# Fitting a nanobody to a BON domain protein

A site that mixes exposed hydrophobic side chains with charges of both signs poses a chemical problem: a binder must cover the greasy parts without stranding a charge away from water or a partner. The target here is a BON domain-containing protein from Enterobacteriaceae, and the binder is a nanobody. All structures and binding outcomes are computed predictions, not assay results.

Target sequence: HADRHDSNEPVTDTWITTKVKADLLASSNVPGTEIKVETVNGVVSLSGTVASQAEKDKAVTTAKGIKGVTRVDAAALKVSAAAKR

Starting nanobody: QVQLQESGGGLVQAGGSLRLSCAASGSIDDDDLMTWYRQAPGKQREWVATMTGSGVKLYASSVEGRFTLSRDNAKNTVYLQMNSLKPEDTAVYYCNLMEPRNSYWGQGTQVTVSS

Co-folded model of the target and the binder:
């Protein structure tokens, strides 16, 4: 689309949150996962539960790849074998 | 300078269906988010559903299973199919296009669901 702004304005936190949620949902390796996403000033916080460390790592990597993300805080994202099938 | 035009609102009985359209004046990029919001009188604007430029769909729990997003890329248009409508779905529905750094709003279309 046409370049509407030639400015240094930051990517909005709302856009980041929605894009992270969408990309996590689209991931085929994180089905049925309950990950909550919040973004403040480009810092994405992930919380909830995943079934494995591999799923946690994938969630963090996915969030880090989103435009405007400066840091991902996943301390509240827990790995629980009980979430595994 | 993207312009959005909503259409498809109207009056319908409970249990009925409507399809809303949001036509964008320009191409929808992979980074764009097309979102429907609604606002009932005296209430805050409520998120309803979002479609990403790549086609991923997100729904509010209050409408999941009843509302369905679809897209016609040739027309730069996103549709909201609203089935099993309830009186509490009565609101002005707004289309929003959100880029990473900016957003654009349509003027809204009225949906009224009578009991």
């Amino acid at each position: 689309h046409a370049d509407r702004h030639d400015s240094n304005e930051p990517v909005t936190d709302t856009w980041i949150t929605t894009k992270v949620k969408a990309d996590l949902l689209a991931s085929s390796n994180v089905p049925g996962t309950e990950i909550k996403v919040e973004t403040v000033n480009g810092v994405v916080s992930l919380s909830g539960t995943v079934a494995s460390q591999a799923e946690k790592d994938k969630a963090v990597t996915t969030a880090k790849g989103i435009k405007g993300v400066t840091r991902v805080d996943a301390a509240a994202l827990k790995v629980s074998a009980a979430a595994k099938r | 300078q993207v312009q959005l035009q909503e259409s498809g609102g109207g009056l319908v009985q409970a249990g009925g269906s409507l399809r809303l359209s949001c036509a964008a004046s320009g191409s929808i990029d992979d980074d764009d988010l097309m979102t429907w919001y609604r606002q009932a009188p005296g209430k805050q604007r409520e998120w309803v559903a979002t479609m990403t430029g790549s086609g991923v769909k997100l729904y509010a729990s209050s409408v999941e299973g009843r509302f369905t997003l679809s897209r016609d890329n040739a027309k730069n248009t996103v549709y909201l199919q609203m089935n099993s409508l309830k009186p509490e779905d009565t609101a002005v529905y707004y289309c929003n296009l959100m880029e990473p750094r900016n957003s654009y709003w349509g003027q809204g279309t009225q949906v009224t669901v009578s009991s």

Numbering is sequential along each chain, with no antibody scheme. At the start, the nanobody's CDR1 and CDR2 loops meet the target's helical residues W15, T18 and A22. CDR3 also meets W15 and reaches loop residues, including R4, V11 and T12. Each step makes substitutions in the baseline, the best design so far.

## E99D

Problem: Briefly, what does E99D in CDR3 do to predicted binding?

Solution: It improves it, and D99 enters the baseline. E99 hydrogen-bonds to the target's H1 and forms a salt bridge with its R4. The shorter aspartate keeps the charge but only grazes target W15, so the contacts do not explain the gain.

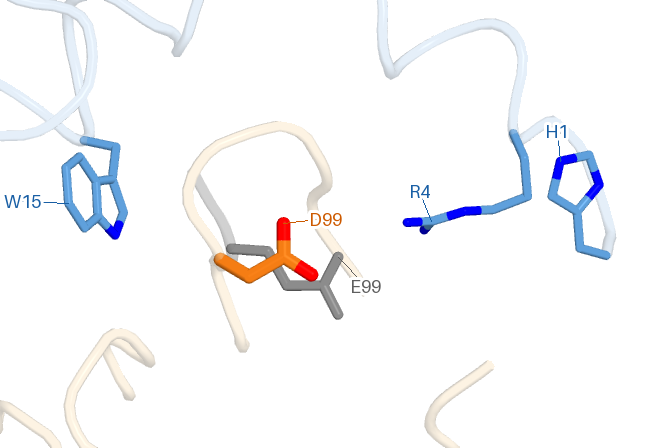
E99D with target H1, R4 and W15; close-ups show the old side chain in gray, the new in orange and target residues in blue. Only one of the repeated predictions is pictured each time, with dashes for its possible hydrogen bonds; the text goes by what most predictions agree on, which may be fewer bonds.

## T52I and K57N

Problem: Are T52I and K57N, both in CDR2, deleterious to predicted binding?

Solution: Yes, and the baseline stands. T52 only brushes the target's A22, whereas the larger, nonpolar I52 rests against T18, K19 and A22. N57 gives up the lysine's charge and its faint touch on target L25. Extra contact evidently does not guarantee a better design.

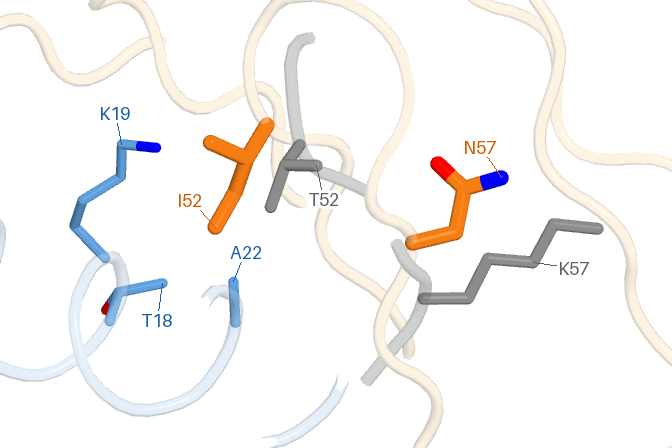
T52I and K57N with target T18, K19 and A22.

## D31F, L58V and P100V

Problem: So if I introduce D31F in CDR1, L58V in CDR2 and P100V in CDR3, does predicted binding go down?

Solution: Yes, it drops, and the baseline stays. F31 loses the aspartate's hold on target W15 and its salt bridge to K67. V100 keeps W15 but loses the proline's contacts with V11 and K67 and its backbone hydrogen bond to T12. The nanobody shifts, and V58 meets target A22, L25 and A26, where leucine only skims the helix. That gain apparently cannot cover the losses.

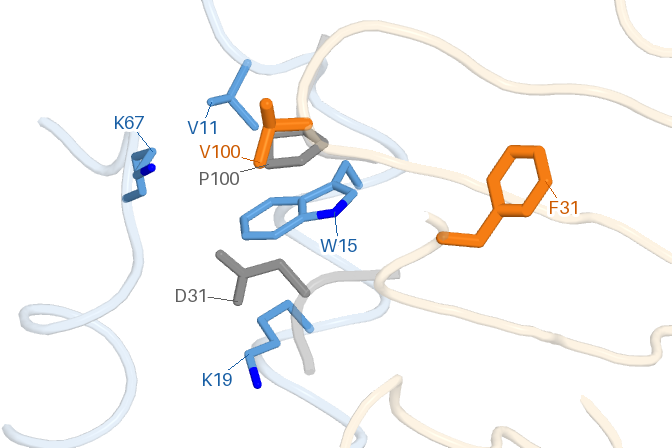
P100V and D31F with target V11, W15, K19 and K67.

## L33I, R101Y and N102Y

Problem: Do L33I in CDR1 and R101Y and N102Y in CDR3 weaken or strengthen modelled binding?

Solution: They strengthen it, and all three join the baseline. I33 touches target W15 and T18, as leucine does. Y101 trades the arginine's hydrogen bond to the target's E9 backbone for packing along H5, E9, P10 and V11. Y102 lies against target R4 and H5, where asparagine hardly reaches R4. Broad aromatic rings plausibly suit this loop, though no substitution is tested alone.

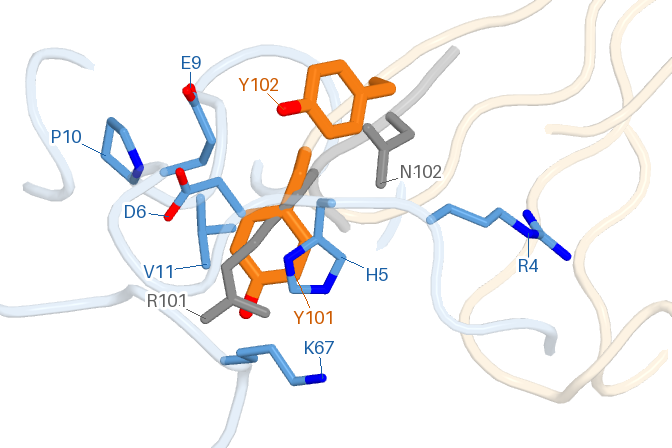
R101Y and N102Y with target R4, H5, E9, P10 and V11.

## L58P and Y104H

Problem: What is your verdict on L58P in CDR2 with Y104H in CDR3: a help, a hindrance or neither?

Solution: A large predicted hindrance, so the baseline is kept. L58 now leans on the target's L25 and Y104 on its R4, and neither replacement holds a steady contact. Both helix and loop lose some cover, and proline may also strain the nanobody's backbone here.

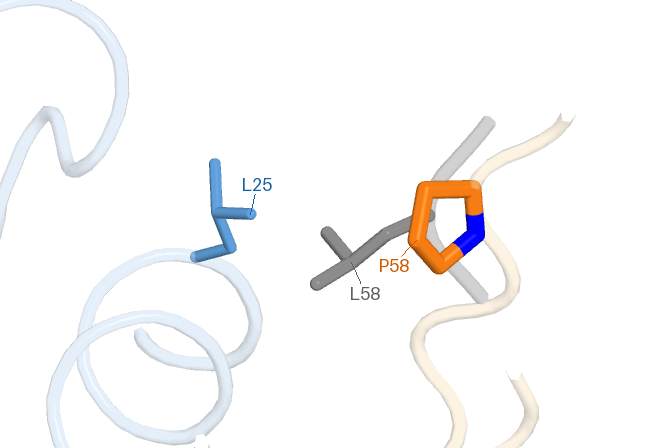
L58P with target L25.

## I33Y, L58I and Y102H

Problem: In brief, how do I33Y in CDR1, L58I in CDR2 and Y102H in CDR3 affect predicted binding?

Solution: They impair it, leaving the baseline unchanged. Y33 adds target K19 to W15 and T18. H102 keeps target H5 and exchanges packing on R4 for hydrogen bonds to the R4 backbone and E9. However, I58 loses target L25, and the nanobody's V56 leaves A22. The looser grip on the helix may outweigh the new bonds.

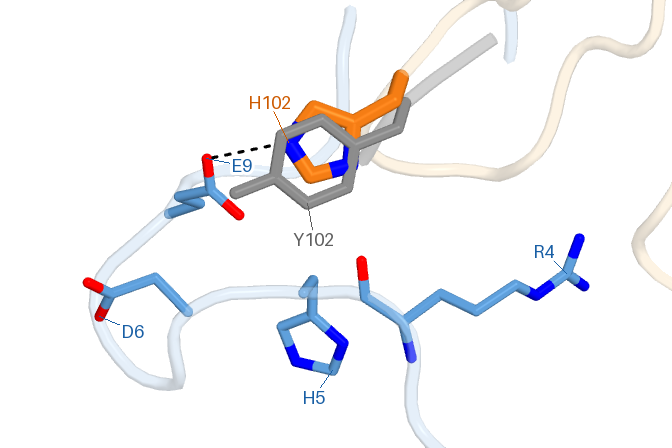
Y102H with target R4, H5 and E9.

## Y101D and Y104R

Problem: Are the CDR3 substitutions Y101D and Y104R expected to harm binding?

Solution: Yes, severely, and neither is kept. The tyrosines cover the target's R4, H5 and E9 to V11. The nanobody moves, D101 only grazes V11 and T12, and R104 finds no lasting partner. Repulsion may add to the lost packing, since an acid replaces the ring beside target E9 and a base the ring beside R4.

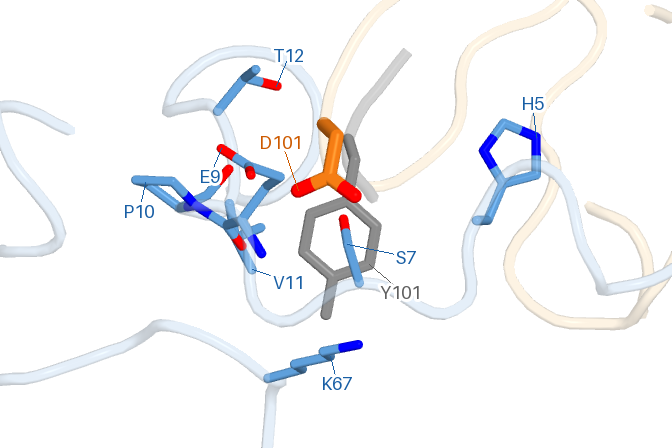
Y101D with target H5, E9, P10, V11 and T12.

## D32G and Y102L

Problem: If I introduce D32G in CDR1 and Y102L in CDR3, does computed binding go down?

Solution: Yes, it drops sharply, and the baseline remains. D32 forms a salt bridge with the target's R4, while Y102 sits against R4 and H5. Glycine has no side chain to offer, and leucine makes no stable contact. Losing both a countercharge and a flat ring at the same arginine is a likely cause.

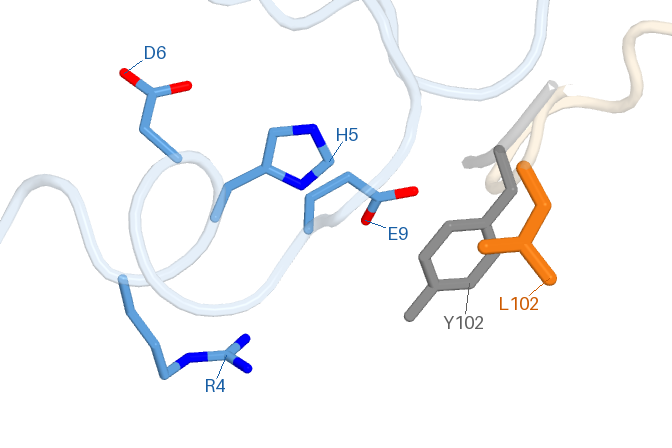
Y102L with target R4, H5, D6 and E9.

## D29S, M98E and Y102N

Problem: Does D29S in CDR1, with M98E and Y102N in CDR3, weaken or strengthen predicted binding?

Solution: The set weakens it and is discarded. S29 loses the aspartate's packing and hydrogen bond with target H1. N102 bonds to the target's R4 backbone but gives up the ring's packing on R4 and H5. E98 keeps the methionine's contacts with target T14 and W15 and adds a bond to the W15 backbone, yet partly burying a charge there may be costly.

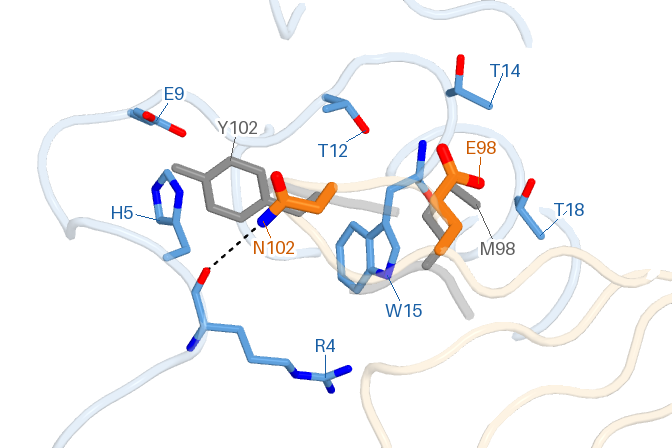
M98E and Y102N with target R4, H5, T14 and W15.

## D31L and P100H

Problem: Would you call D31L in CDR1 with P100H in CDR3 a help, a hindrance or neither?

Solution: A major hindrance in the prediction, so the baseline holds. L31 keeps its contacts with target W15 but cannot form the salt bridge to K67. H100 still meets target T12, W15 and K67, but loses V11. The nanobody repositions and its Y101 leaves E9, P10 and V11, suggesting that the compact, rigid proline helps place its neighbour.

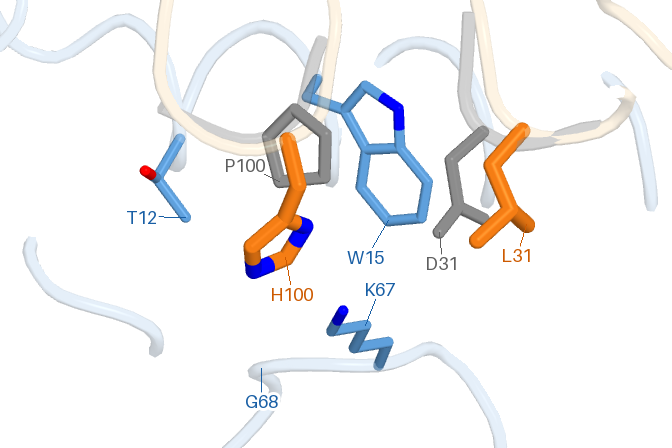
P100H and D31L with target T12, W15, K67 and G68, the old binder laid onto the new pose.

## D32S, P100M and Y101T

Problem: Briefly, what do D32S in CDR1 and P100M and Y101T in CDR3 do to modelled binding?

Solution: They impair it, and none is retained. Neutral S32 loses the salt bridge to target R4. M100 keeps target W15, K67 and a bond to T12, but leaves V11. T101 replaces the tyrosine's broad packing with a backbone hydrogen bond to V11. The pose changes, and although the nanobody's M98 and S103 pick up V11, that seems too little compensation.

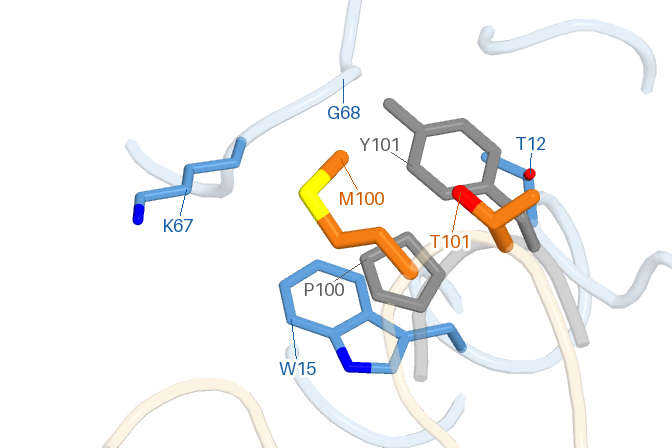
P100M and Y101T with target T12, W15, K67 and G68, the old binder laid onto the new pose.

## D29R and L58W

Problem: Are D29R in CDR1 and L58W in CDR2 deleterious to predicted binding?

Solution: No, together they are advantageous, and both enter the baseline. L58 touches only the target's L25, whereas the broad tryptophan spreads over T18, K21, A22 and L25. R29 trades the aspartate's hold on target H1 for packing against R4, despite their like charges. Better coverage of the helix is the more natural explanation, but the two effects are not separated.

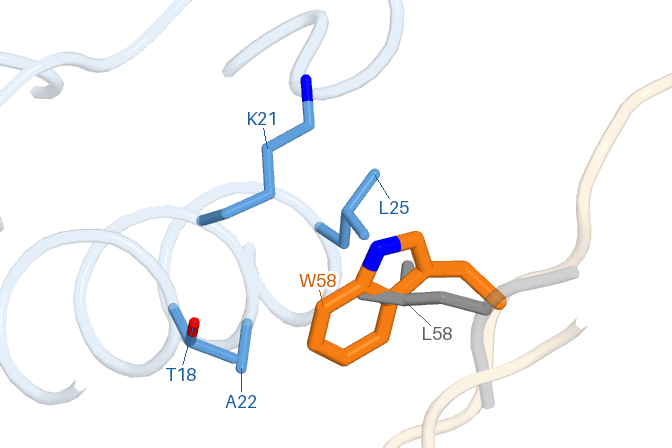
L58W with target T18, K21, A22 and L25.

## D99G and Y101D

Problem: So if I put D99G and Y101D into CDR3, does predicted binding go down?

Solution: Yes, it falls, and the baseline is unchanged. In this baseline D99 forms a salt bridge with target R4, which glycine cannot. D101 again abandons the tyrosine's packing on target E9, P10 and V11, merely brushing V11 and T12. Between them, P100 loses V11 and its backbone pairing with T12, so the neighbours may support one another.

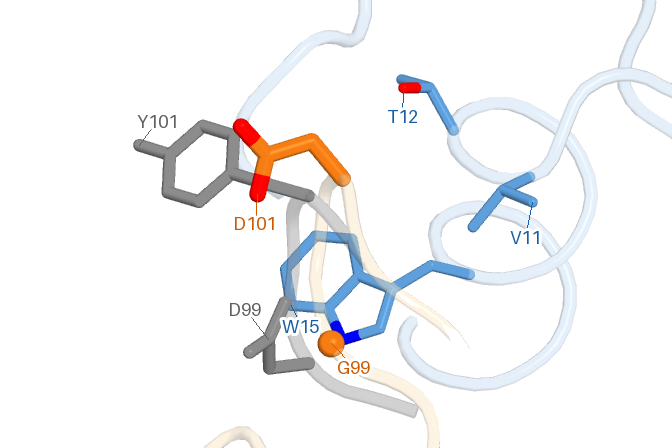
Y101D and D99G with target V11, T12 and W15, the old binder laid onto the new pose.

## D32E, I33V and M98Q

Problem: Do D32E and I33V in CDR1, with M98Q in CDR3, weaken or strengthen computed binding?

Solution: They weaken it greatly and are dropped. E32 keeps the charge yet loses the salt bridge to target R4, so geometry seems to matter too. The smaller V33 keeps target T18 but loses W15, while Q98 retains T14 and W15 with a more polar side chain. The nanobody's D31 also stops packing on W15 and P100 leaves K67, losses that a new bond from Y101 to K67 apparently cannot offset.

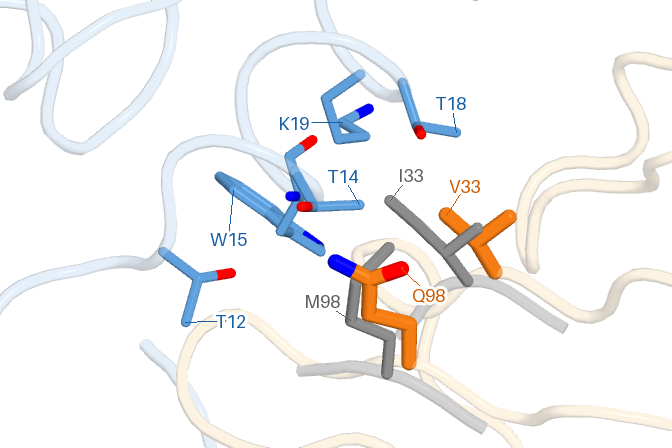
M98Q and I33V with target T14, W15 and T18.

## W58T and P100F

Problem: Could you give me your verdict on W58T in CDR2 with P100F in CDR3?

Solution: A predicted hindrance, and the baseline stays. The small T58 keeps only target L25, uncovering T18, K21 and A22. F100 holds target T12, W15 and K67 and reaches G68, but loses V11 and the backbone-to-backbone bond with T12. The nanobody shifts, and its V2 and R29 leave target R4. Either substitution could be responsible.

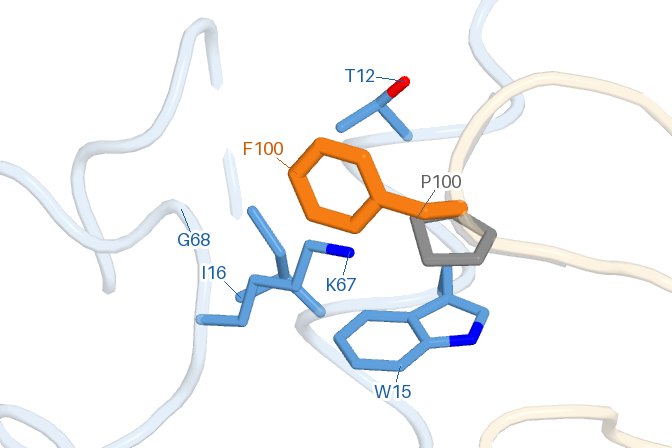
P100F with target T12, W15, K67 and G68, the old binder laid onto the new pose.

## I33P and P100Y

Problem: In short, how do I33P in CDR1 and P100Y in CDR3 affect predicted binding?

Solution: They impair it, and neither is carried forward. P33 keeps target T18 but loses W15. Y100 behaves like the phenylalanine, gaining target G68 while giving up V11 and the backbone pairing with T12. The pose moves again, taking the nanobody's V2 and R29 off R4. A bulky ring may not fit where proline does.

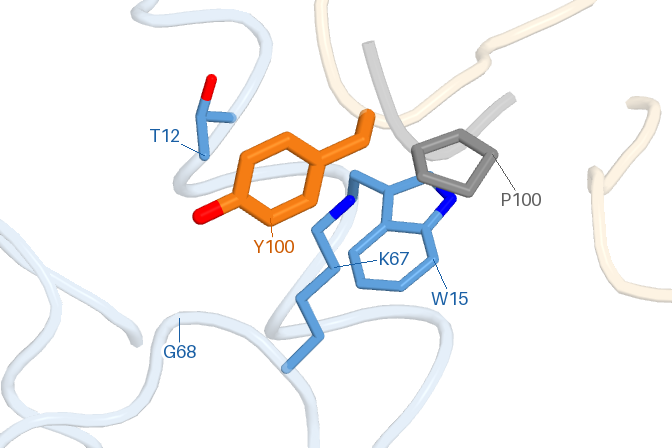
P100Y with target T12, W15, K67 and G68, the old binder laid onto the new pose.

## What this target wants

The best design carries D29R, L33I, L58W, E99D, R101Y and N102Y. It is predicted to bind far better than the start, with moderate confidence in the modelled interface.

Final nanobody: QVQLQESGGGLVQAGGSLRLSCAASGSIRDDDIMTWYRQAPGKQREWVATMTGSGVKWYASSVEGRFTLSRDNAKNTVYLQMNSLKPEDTAVYYCNLMDPYYSYWGQGTQVTVSS

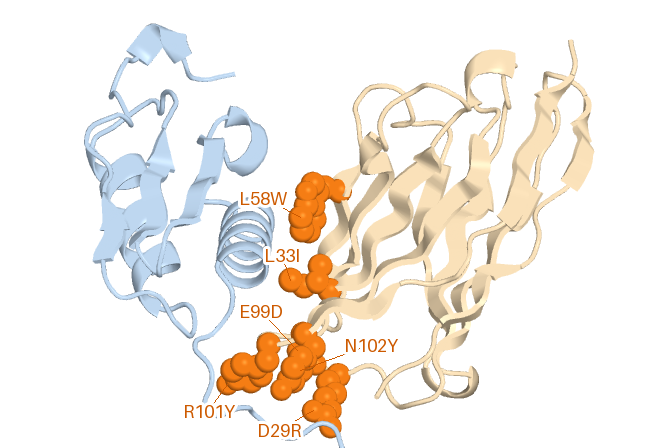
The whole final complex, with the target pale blue, the binder pale orange and side chains that differ from the start as orange spheres.

Most substitutions come in groups, so preferences at single positions are inferences. On the target's helix, the predictions favor nonpolar cover: the nanobody's I33 and M98 against W15, V56 against A22, and a broad W58 spanning T18 to L25.

At the target's charges, they favor short acids, with D31 paired to K67, and D32 and D99 to R4. Along its loop, they favor a compact P100 whose backbone bonds to T12, Y101 over E9 to V11, and Y104 against R4. Designs that replace Y102 also fare worse, although it is not among the final model's contacts.

The predictions argue against replacing that proline, since the pose shifts in every design that does. They also disfavor stripping the acids, shrinking position 33, making position 98 polar, and swapping the aromatic rings for small or charged side chains.